The target was the delta subunit of DNA polymerase III from Clostridioides.

Target sequence: MKSKLLITNNYYSVKKEIEVLEKALNFKDINIEKITTKIDINDLISRIEIMPIVDSFRVLIIDINKYSSKELNVITKAISISRTCIVLSIYYTKDIFDKGDKTIVKIFQDSKIEIKKYLTIVKSEVEKILLYHNLNLNPNIFINSDNMDVVLNDIKKISSLDNNFKNYEEYLSESFNKNTFDLIDAIESKDITKAIELYKTISKTSNIIGINLTLLNHFNLMRQIQSIPKNIRNILYEREKSVKGKANYIHEFRLKILEDKAKRSTLDLEFTVNELLENDLNKNKINLEKSIVKIILRGEKIKCHY

Starting binder sequence: NRALAKLLFEQDQLYLDTMKAIIREHRESGDDSDEAEAALEAKKSRNYAEHKVAQQAIIDEMQQ

In silico complex, binder last:
């Protein structure tokens, strides 16, 4: 068992590393300590020096994002000389180009501390999570996610809904969450009250830029379908590419649904796309609630006197 | 027919890219006046009209 630096964008990788250490402890409740805030360096060093109780080692889990390079040099020296404390140092990053990451790597390498990076989705771990929740889903639907925490949260949401949700794959392009799909339907049916209620619910758990992008992508596809003759559409959309070039067979089933929606739609899809596109170009000024109302009312025929 | 279908896709991308450029230019001007908004809408309308003409020409060729 050795001290490690974890460079990660998710808590799942941290939990996995902790579980390995927990299996080696008899009294994990008293021999594992987690420090999530910056504390005084002398106090931190003192906690590294605390002797384990009955067990042969103690585990200290620290978030290092807020310590300076100078402080980390002191911390890593204390880690490297300890014989009784295994320190799990965690650097959280969402940016794979974070140059502070390289400085931290050098400091920990100079102290001969092992470094592990967990920035990618692992398909085999998705398979284990799906099995744990008794879900018969294709794990490939989750590998394009941002990180394992998002995957875990999505799987938990799916597992808590209904035992009859075996066909979730039909909604992959709109499986951002169920409420986003319902929001789109509310806008398409011009139900202002329902659309605003759903938007407010979704905005509690999702950022406004992401919601706007989801709406933009959906209505832009409808706009394109509405503009293209039926005899040509199949040629165009048999090769429609997901982000990063991955094809999705449920996407073809969705094309048929979108064709039906586009045919029946009374929304001004040009106005809708332009409104959402302007929002995407002015991310600091988005009022999406107002945009939803404008989109719904624009599709209504407003009597023009004179 | 695959070549003409590709042209339709490329024409649609040109329309959207031009629309983005029009919106970006207005944003970067910082001009919120009624005249600037009217100019923005005129540029959007012209881009749309030109797009529909080019799009229809491609569709007409495919249907011959």
């Amino acid at each position: 068992m050795k001290s490690k630096l974890l460079i990660t964008n998710n808590y799942y990788s941290v939990k996995k590393e902790i579980e390995v250490l927990e299996k080696a402890l008899n009294f994990k409740d008293i021999n594992i300590e987690k420090i999530t805030t910056k504390i005084d360096i002398n106090d931190l060093i003192s906690r590294i020096e605390i002797m384990p109780i009955v067990d042969s080692f103690r585990v200290l889990i620290i978030d290092i994002n807020k310590y300076s390079s100078k402080e980390l040099n002191v911390i890593t020296k204390a880690i490297s000389i300890s014989r009784t404390c295994i320190v799990l140092s965690i650097y959280y990053t969402k940016d794979i180009f974070d140059k502070g990451d390289k400085t931290i790597v050098k400091i920990f390498q100079d102290s001969k501390i092992e470094i592990k990076k967990y920035l990618t989705i692992v398909k085999s771990e998705v398979e284990k999570i799906l099995l744990y929740h008794n879900l018969n889903l294709n794990p490939n639907i989750f590998i394009n996610s941002d990180n394992m925490d998002v995957v875990l949260n999505d799987i938990k949401k799916i597992s808590s809904l209904d035992n009859n949700f075996k066909n979730y794959e039909e909604y992959l392009s709109e499986s951002f969450n169920k409420n986003t799909f319902d929001l789109i339907d509310a806008i398409e049916s011009k139900d202002i009250t329902k659309a605003i209620e759903l938007y407010k619910t979704i905005s509690k758990t999702s950022n406004i830029i992401g919601i706007n992008l989801t709406l933009l992508n959906h209505f832009n596809l409808m706009r394109q379908i509405q503009s293209i003759p039926k005899n040509i559409r199949n040629i165009l959309y048999e090769r429609e590419k997901s982000v990063k070039g991955k094809a999705n067979y449920i996407h073809e089933f969705r094309l048929k649904i979108l064709e039906d929606k586009a045919k029946r739609s009374t929304l001004d899809l040009e106005f809708t796309v332009n409104e959402l596109l302007e929002n995407d170009l002015n991310k600091n000024k988005i009022n999406l609630e107002k945009s939803i109302v404008k989109i719904i009312l624009r599709g209504e025929k407003i009597k023009c006197h004179y | 027919n695959r070549a003409l279908a590709k042209l339709l896709f490329e024409q649609d991308q040109l329309y959207l890219d031009t629309m983005k450029a029009i919106i970006r230019e207005h944003r970067e001007s910082g001009d919120d006046s009624d005249e600037a908004e009217a100019a923005l809408e005129a540029k959007k309308s012209r881009n749309y009209a030109e797009h529909k003409v080019a799009q229809q020409a491609i569709i007409d060729e495919m249907q011959q």

All structures and binding effects described here were computed, and none was measured.

The first variant combined A5E, L8M and I59Q, and was computed to be unfavorable relative to the starting binder, which remained the baseline. In the binder's first helix, Ala5 had rested against target Ile235 and Leu236, whereas Glu5 lay against Ile232 and Ile235, plausibly a poor setting for a charge. Met8 added a contact with target Pro229, but Gln59 in the second helix largely gave up the packing that isoleucine had made on that proline.

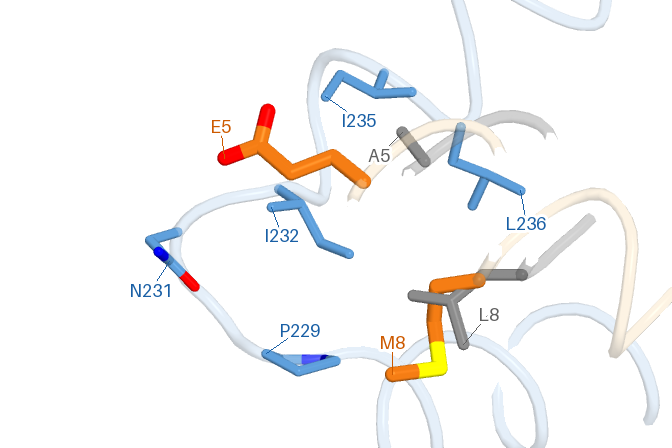
A5E and L8M beside target Pro229, Ile232, Ile235 and Leu236, with old side chains in gray, new ones in orange and target residues in blue. Each close-up shows one of several predicted models, with close polar atoms joined by dashes; the discussion ignores those that don't recur across predictions.

With M19V and Q55M, computed binding went up. Val19 kept methionine's contact with target Leu277 and added Asn274, while Met55 settled against target Ser227, which glutamine had only grazed. Binder Tyr15 also moved its hydrogen bond from target Glu270 to Asn274. A closer fit at either substituted site could explain the gain, and both substitutions entered the baseline.

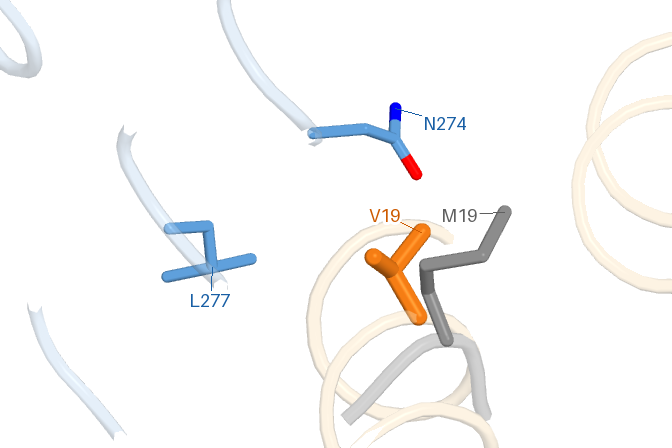
M19V beside target Asn274 and Leu277.

The pairing of F9D with the reversion V19M underperformed in silico. Both positions kept their target partners, but Asp9 placed a carboxylate against the nonpolar target Leu236. Binder Tyr15 also returned its hydrogen bond to target Glu270, suggesting that residue 19 influenced how the tyrosine sat. Either effect could have contributed.

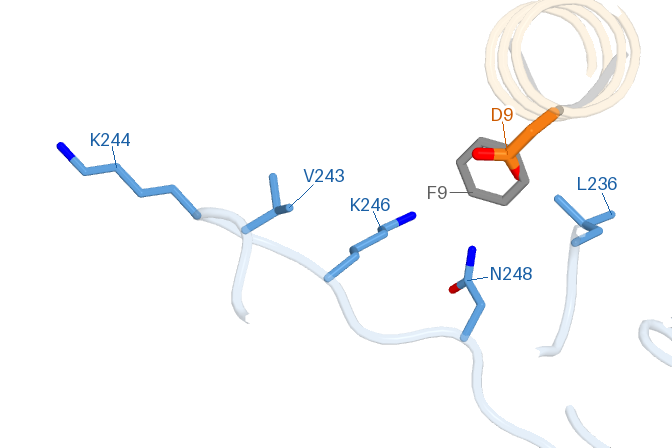
F9D near target Leu236, Val243, Lys244 and Lys246.

A variant carrying N1I, K44M and Y48H was disfavored by the calculation. Binder Lys44 had formed a salt bridge with target Glu278 and leaned on Asn274; the uncharged methionine lost the bridge and scarcely reached Asn274, a likely cost. His48 retained tyrosine's contact with target Glu270, while the binder's first residue moved from target Ile232 to Ile235.

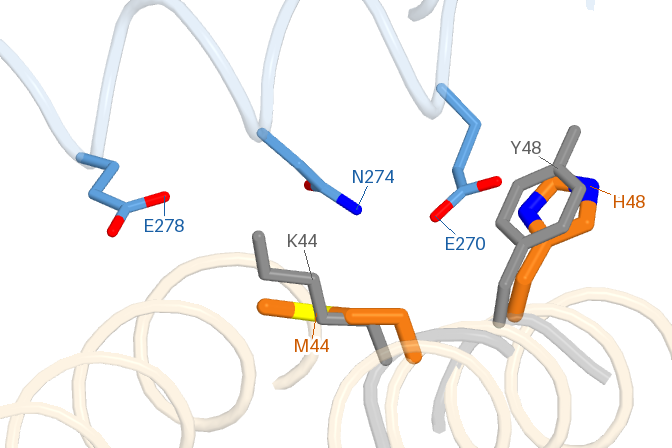
K44M and Y48H with target Glu270, Asn274 and Glu278.

Together, F9N, R27K and Y48W outperformed the baseline in silico and were carried forward. The broad indole of Trp48 spanned target Arg223 and Glu270, where tyrosine had met only Glu270. Lys27 preserved arginine's hydrogen bond to the backbone of target Leu281 and added packing against Asn282, while Asn9 stayed on target Leu236. Binder Leu16 also gained contact with target Asn220. The extra packing probably helped, although no single substitution could be credited.

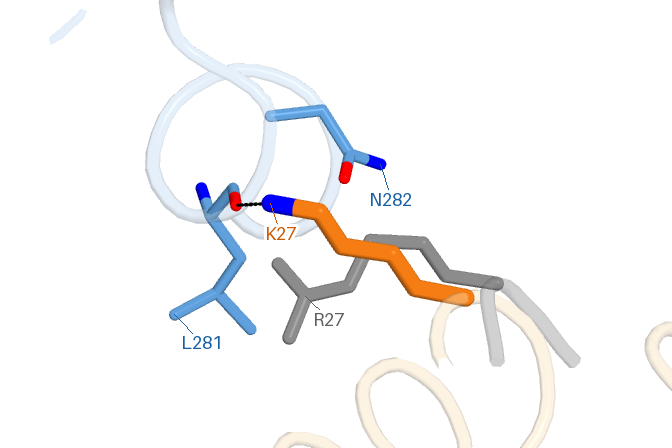
R27K beside target Leu281 and Asn282.

Computed binding fell sharply with D12T, R24Y and K44N, and the binder could no longer be placed reliably on the target. In the baseline, Asp12 had formed a salt bridge with target Arg223 and a hydrogen bond with Gln224, and Lys44 had paired with target Glu278. Removing these charges seemed a likelier cause than replacing Arg24, which had only brushed target Leu281.

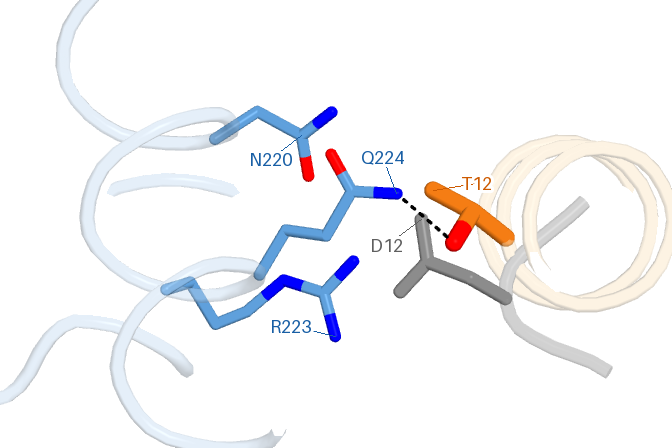
D12T with target Asn220, Arg223 and Gln224.

The combination of L8G, L16D and I59L was strongly disfavored by the calculation, leaving no trustworthy bound arrangement. Leu8 had made only marginal contact with the target, but glycine may have destabilized the first helix. Asp16 put a charge where leucine had packed against target Asn220. The substitution at position 59, beside target Pro229, was chemically milder, though its effect could not be separated.

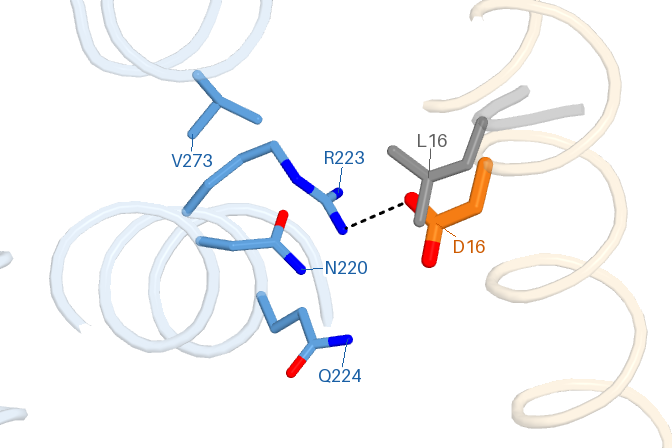
L16D near target Asn220, Arg223, Gln224 and Val273.

The substitutions K20M, K44R and W48H were computed to be unfavorable as a set. Met20 still lay against target Leu277 and Leu281, and Arg44 maintained the salt bridge with target Glu278. The smaller His48, however, lost tryptophan's contact with target Arg223, and binder Leu16 parted from target Asn220. These losses suggested that ring size mattered at position 48.

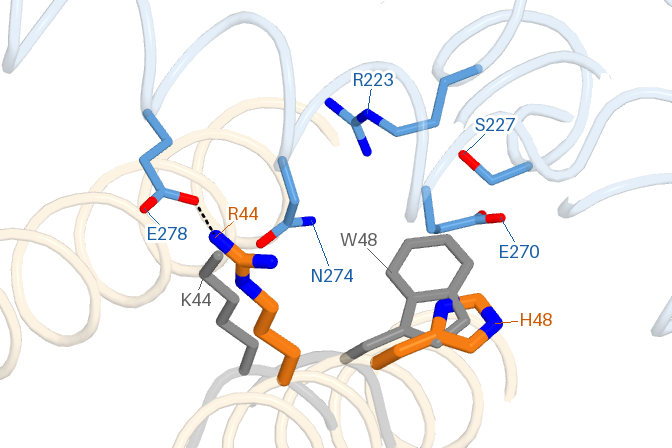
K44R and W48H with target Arg223, Glu270, Asn274 and Glu278.

A variant with N1R, L4V and D12R underperformed by a wide margin in silico, and its position on the target was uncertain. Arg12 put a positive charge where aspartate had paired with target Arg223, probably turning attraction into repulsion. Binder Asn1 and Leu4 had both touched target Ile232, so their replacement may have added to the loss.

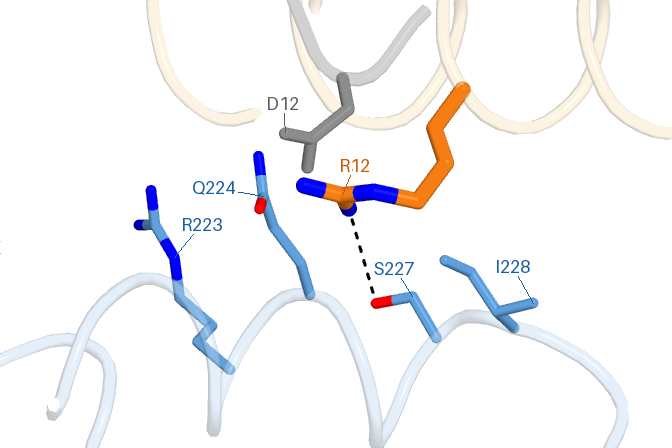
D12R near target Arg223, Gln224, Ser227 and Ile228.

When R2K, Y15K and M55Y were introduced, computed binding dropped steeply. Tyr15 had packed against target Arg223 and hydrogen-bonded to Asn274, but lysine found no lasting partner, perhaps because the arginine repelled it. Lys2 lost arginine's salt bridge with target Glu238 and its contact with Ile235. Tyr55 reached target Ile228 as well as Ser227, but the binder as a whole shifted, and several of its other contacts changed.

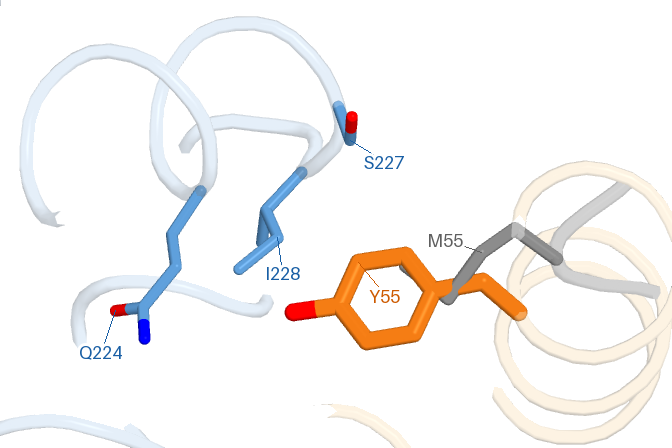
M55Y beside target Gln224, Ser227 and Ile228.

The calculation heavily disfavored R2E, L16D and K44L together, and gave no dependable model of the complex. Glu2 reversed the charge that had paired with target Glu238, and Leu44 could not form a salt bridge with target Glu278. Aspartate again replaced the leucine next to target Asn220. Each was a plausible liability.

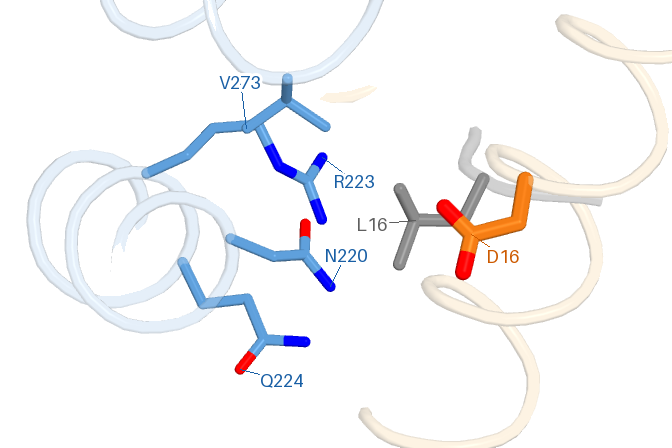
L16D with target Asn220, Arg223, Gln224 and Val273.

The variant containing N1L, Y15R and I59E was computed to be highly unfavorable. Like lysine before it, Arg15 held no stable contact with the target, and binder Val19, a helical turn away, lost target Asn274 and Leu277. Leu1 touched target Ile235 in addition to Ile232, and Glu59 remained on target Pro229. The lost contacts thus clustered around position 15, pointing to the tyrosine as a support for the middle of the interface.

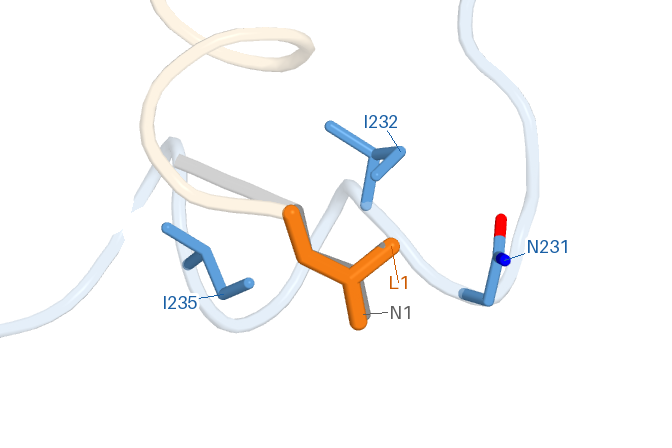
N1L near target Asn231, Ile232 and Ile235.

With A5Q, L16I and I59K, computed binding went down markedly. The β-branched Ile16 contacted target Arg223 instead of Asn220, and binder Asp12 no longer packed against target Gln224. Gln5 traded target Leu236 for Ile232, as glutamate had, while binder Asn1 and Leu4 left Ile232. Lys59 kept target Pro229 and gained a hydrogen bond to the backbone of Ser227. These mixed changes did not readily explain so large a decline.

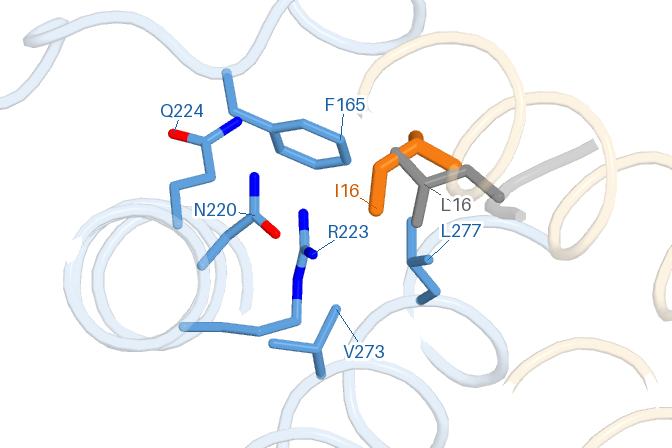
L16I among target Asn220, Arg223, Gln224, Val273 and Leu277.

The pair R2F and D12N underperformed in silico. Phe2 still packed against target Ile235, and Asn12 against target Gln224, but the salt bridges to Glu238 and Arg223 were gone, along with the hydrogen bond to Gln224. New hydrogen bonds from binder Lys27 to target Asn282 and from binder His51 to target Arg223 evidently did not compensate. Because asparagine closely matches aspartate in shape, the result was consistent with a role for charge, though R2F may have shared the cost.

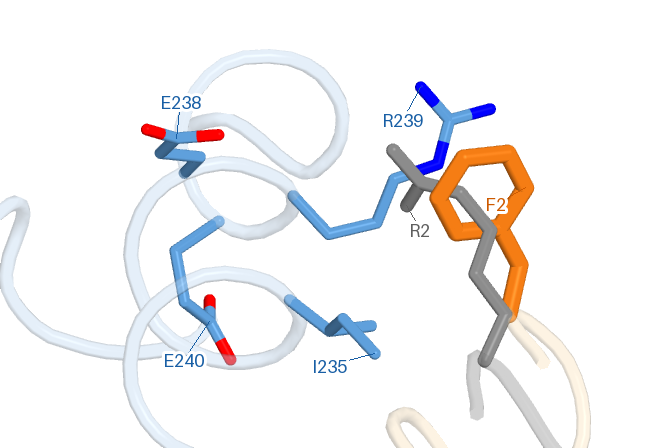
R2F beside target Ile235, Glu238, Arg239 and Glu240.

Combining L8I, D12H and I23H was computed to be very unfavorable, and no binding mode could be assigned with confidence. His12 removed the carboxylate that had faced target Arg223. His23 introduced a polar ring where isoleucine had fitted against target Leu277, Glu278 and Leu281. Both seemed more disruptive than the conservative substitution at the lightly engaged position 8.

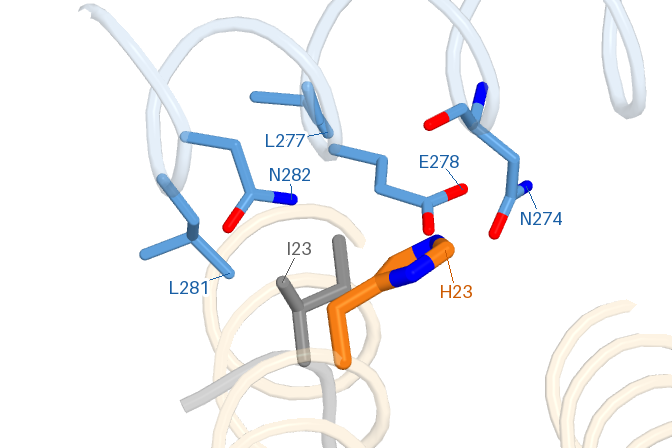
I23H near target Leu277, Glu278 and Leu281.

The set R2E, I23F and H51M was strongly disfavored by the calculation. Glu2 lost arginine's hold on target Ile235 and Glu238, probably through repulsion between the glutamates, and neighboring binder residues Asn1 and Leu4 came away from target Ile232. The bulkier Phe23 kept target Glu278 and Leu281 but exchanged Leu277 for the polar Asn274. Met51, like histidine, hardly reached target Arg223.

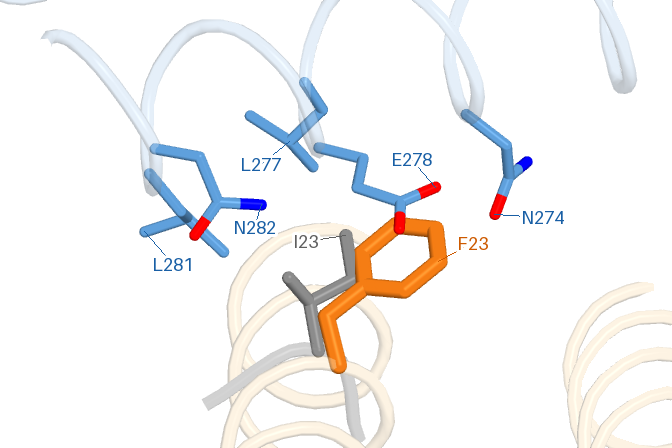
I23F with target Asn274, Leu277, Glu278 and Leu281.

The best design overall was therefore the fifth variant, which differed from the start by F9N, M19V, R27K, Y48W and Q55M. It outperformed the starting binder in silico, and its interface was predicted with confidence.

Final binder sequence: NRALAKLLNEQDQLYLDTVKAIIREHKESGDDSDEAEAALEAKKSRNWAEHKVAMQAIIDEMQQ

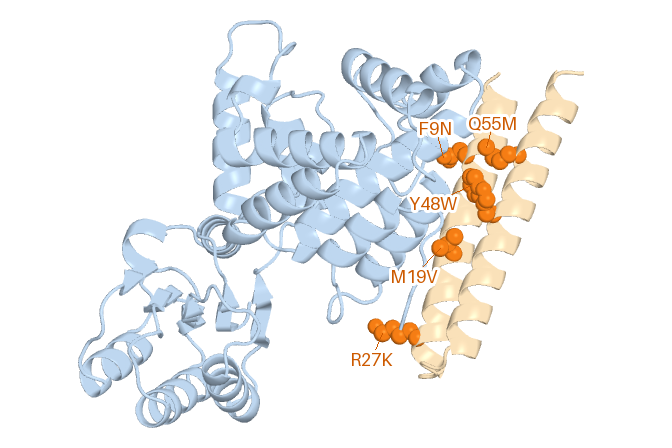
The final complex, with the target in pale blue, the binder in pale orange and the side chains that differ from the start as orange spheres.

Against this target, the predictions favored a binder with complementary charges spread along the interface: Arg2 for target Glu238, Asp12 for target Arg223, and Lys44 for target Glu278. Near the center they favored aromatic side chains, with Tyr15 engaging target Arg223 and Asn274, and Trp48 covering target Arg223 and Glu270. Binder Val19, Ile23 and the long side chain of Lys20 covered the target's Leu277 and Leu281 patch, with Lys27 hydrogen-bonding to the backbone at its edge. Nonpolar Leu16, Met55 and Ile59 suited target Asn220, Ser227 and Pro229, respectively, and the small Ala5 suited target Ile235 and Leu236.

The predictions disfavored variants that neutralized or reversed the paired charges, put a basic residue at binder position 15, replaced Leu16 with aspartate or isoleucine, or placed a longer polar residue at 5, a ring at 23 or histidine at 48. Because substitutions always came in groups, each of these preferences remained an inference, with the most repeated support for keeping Asp12 and Arg2 opposite their charged partners and lysine at position 44.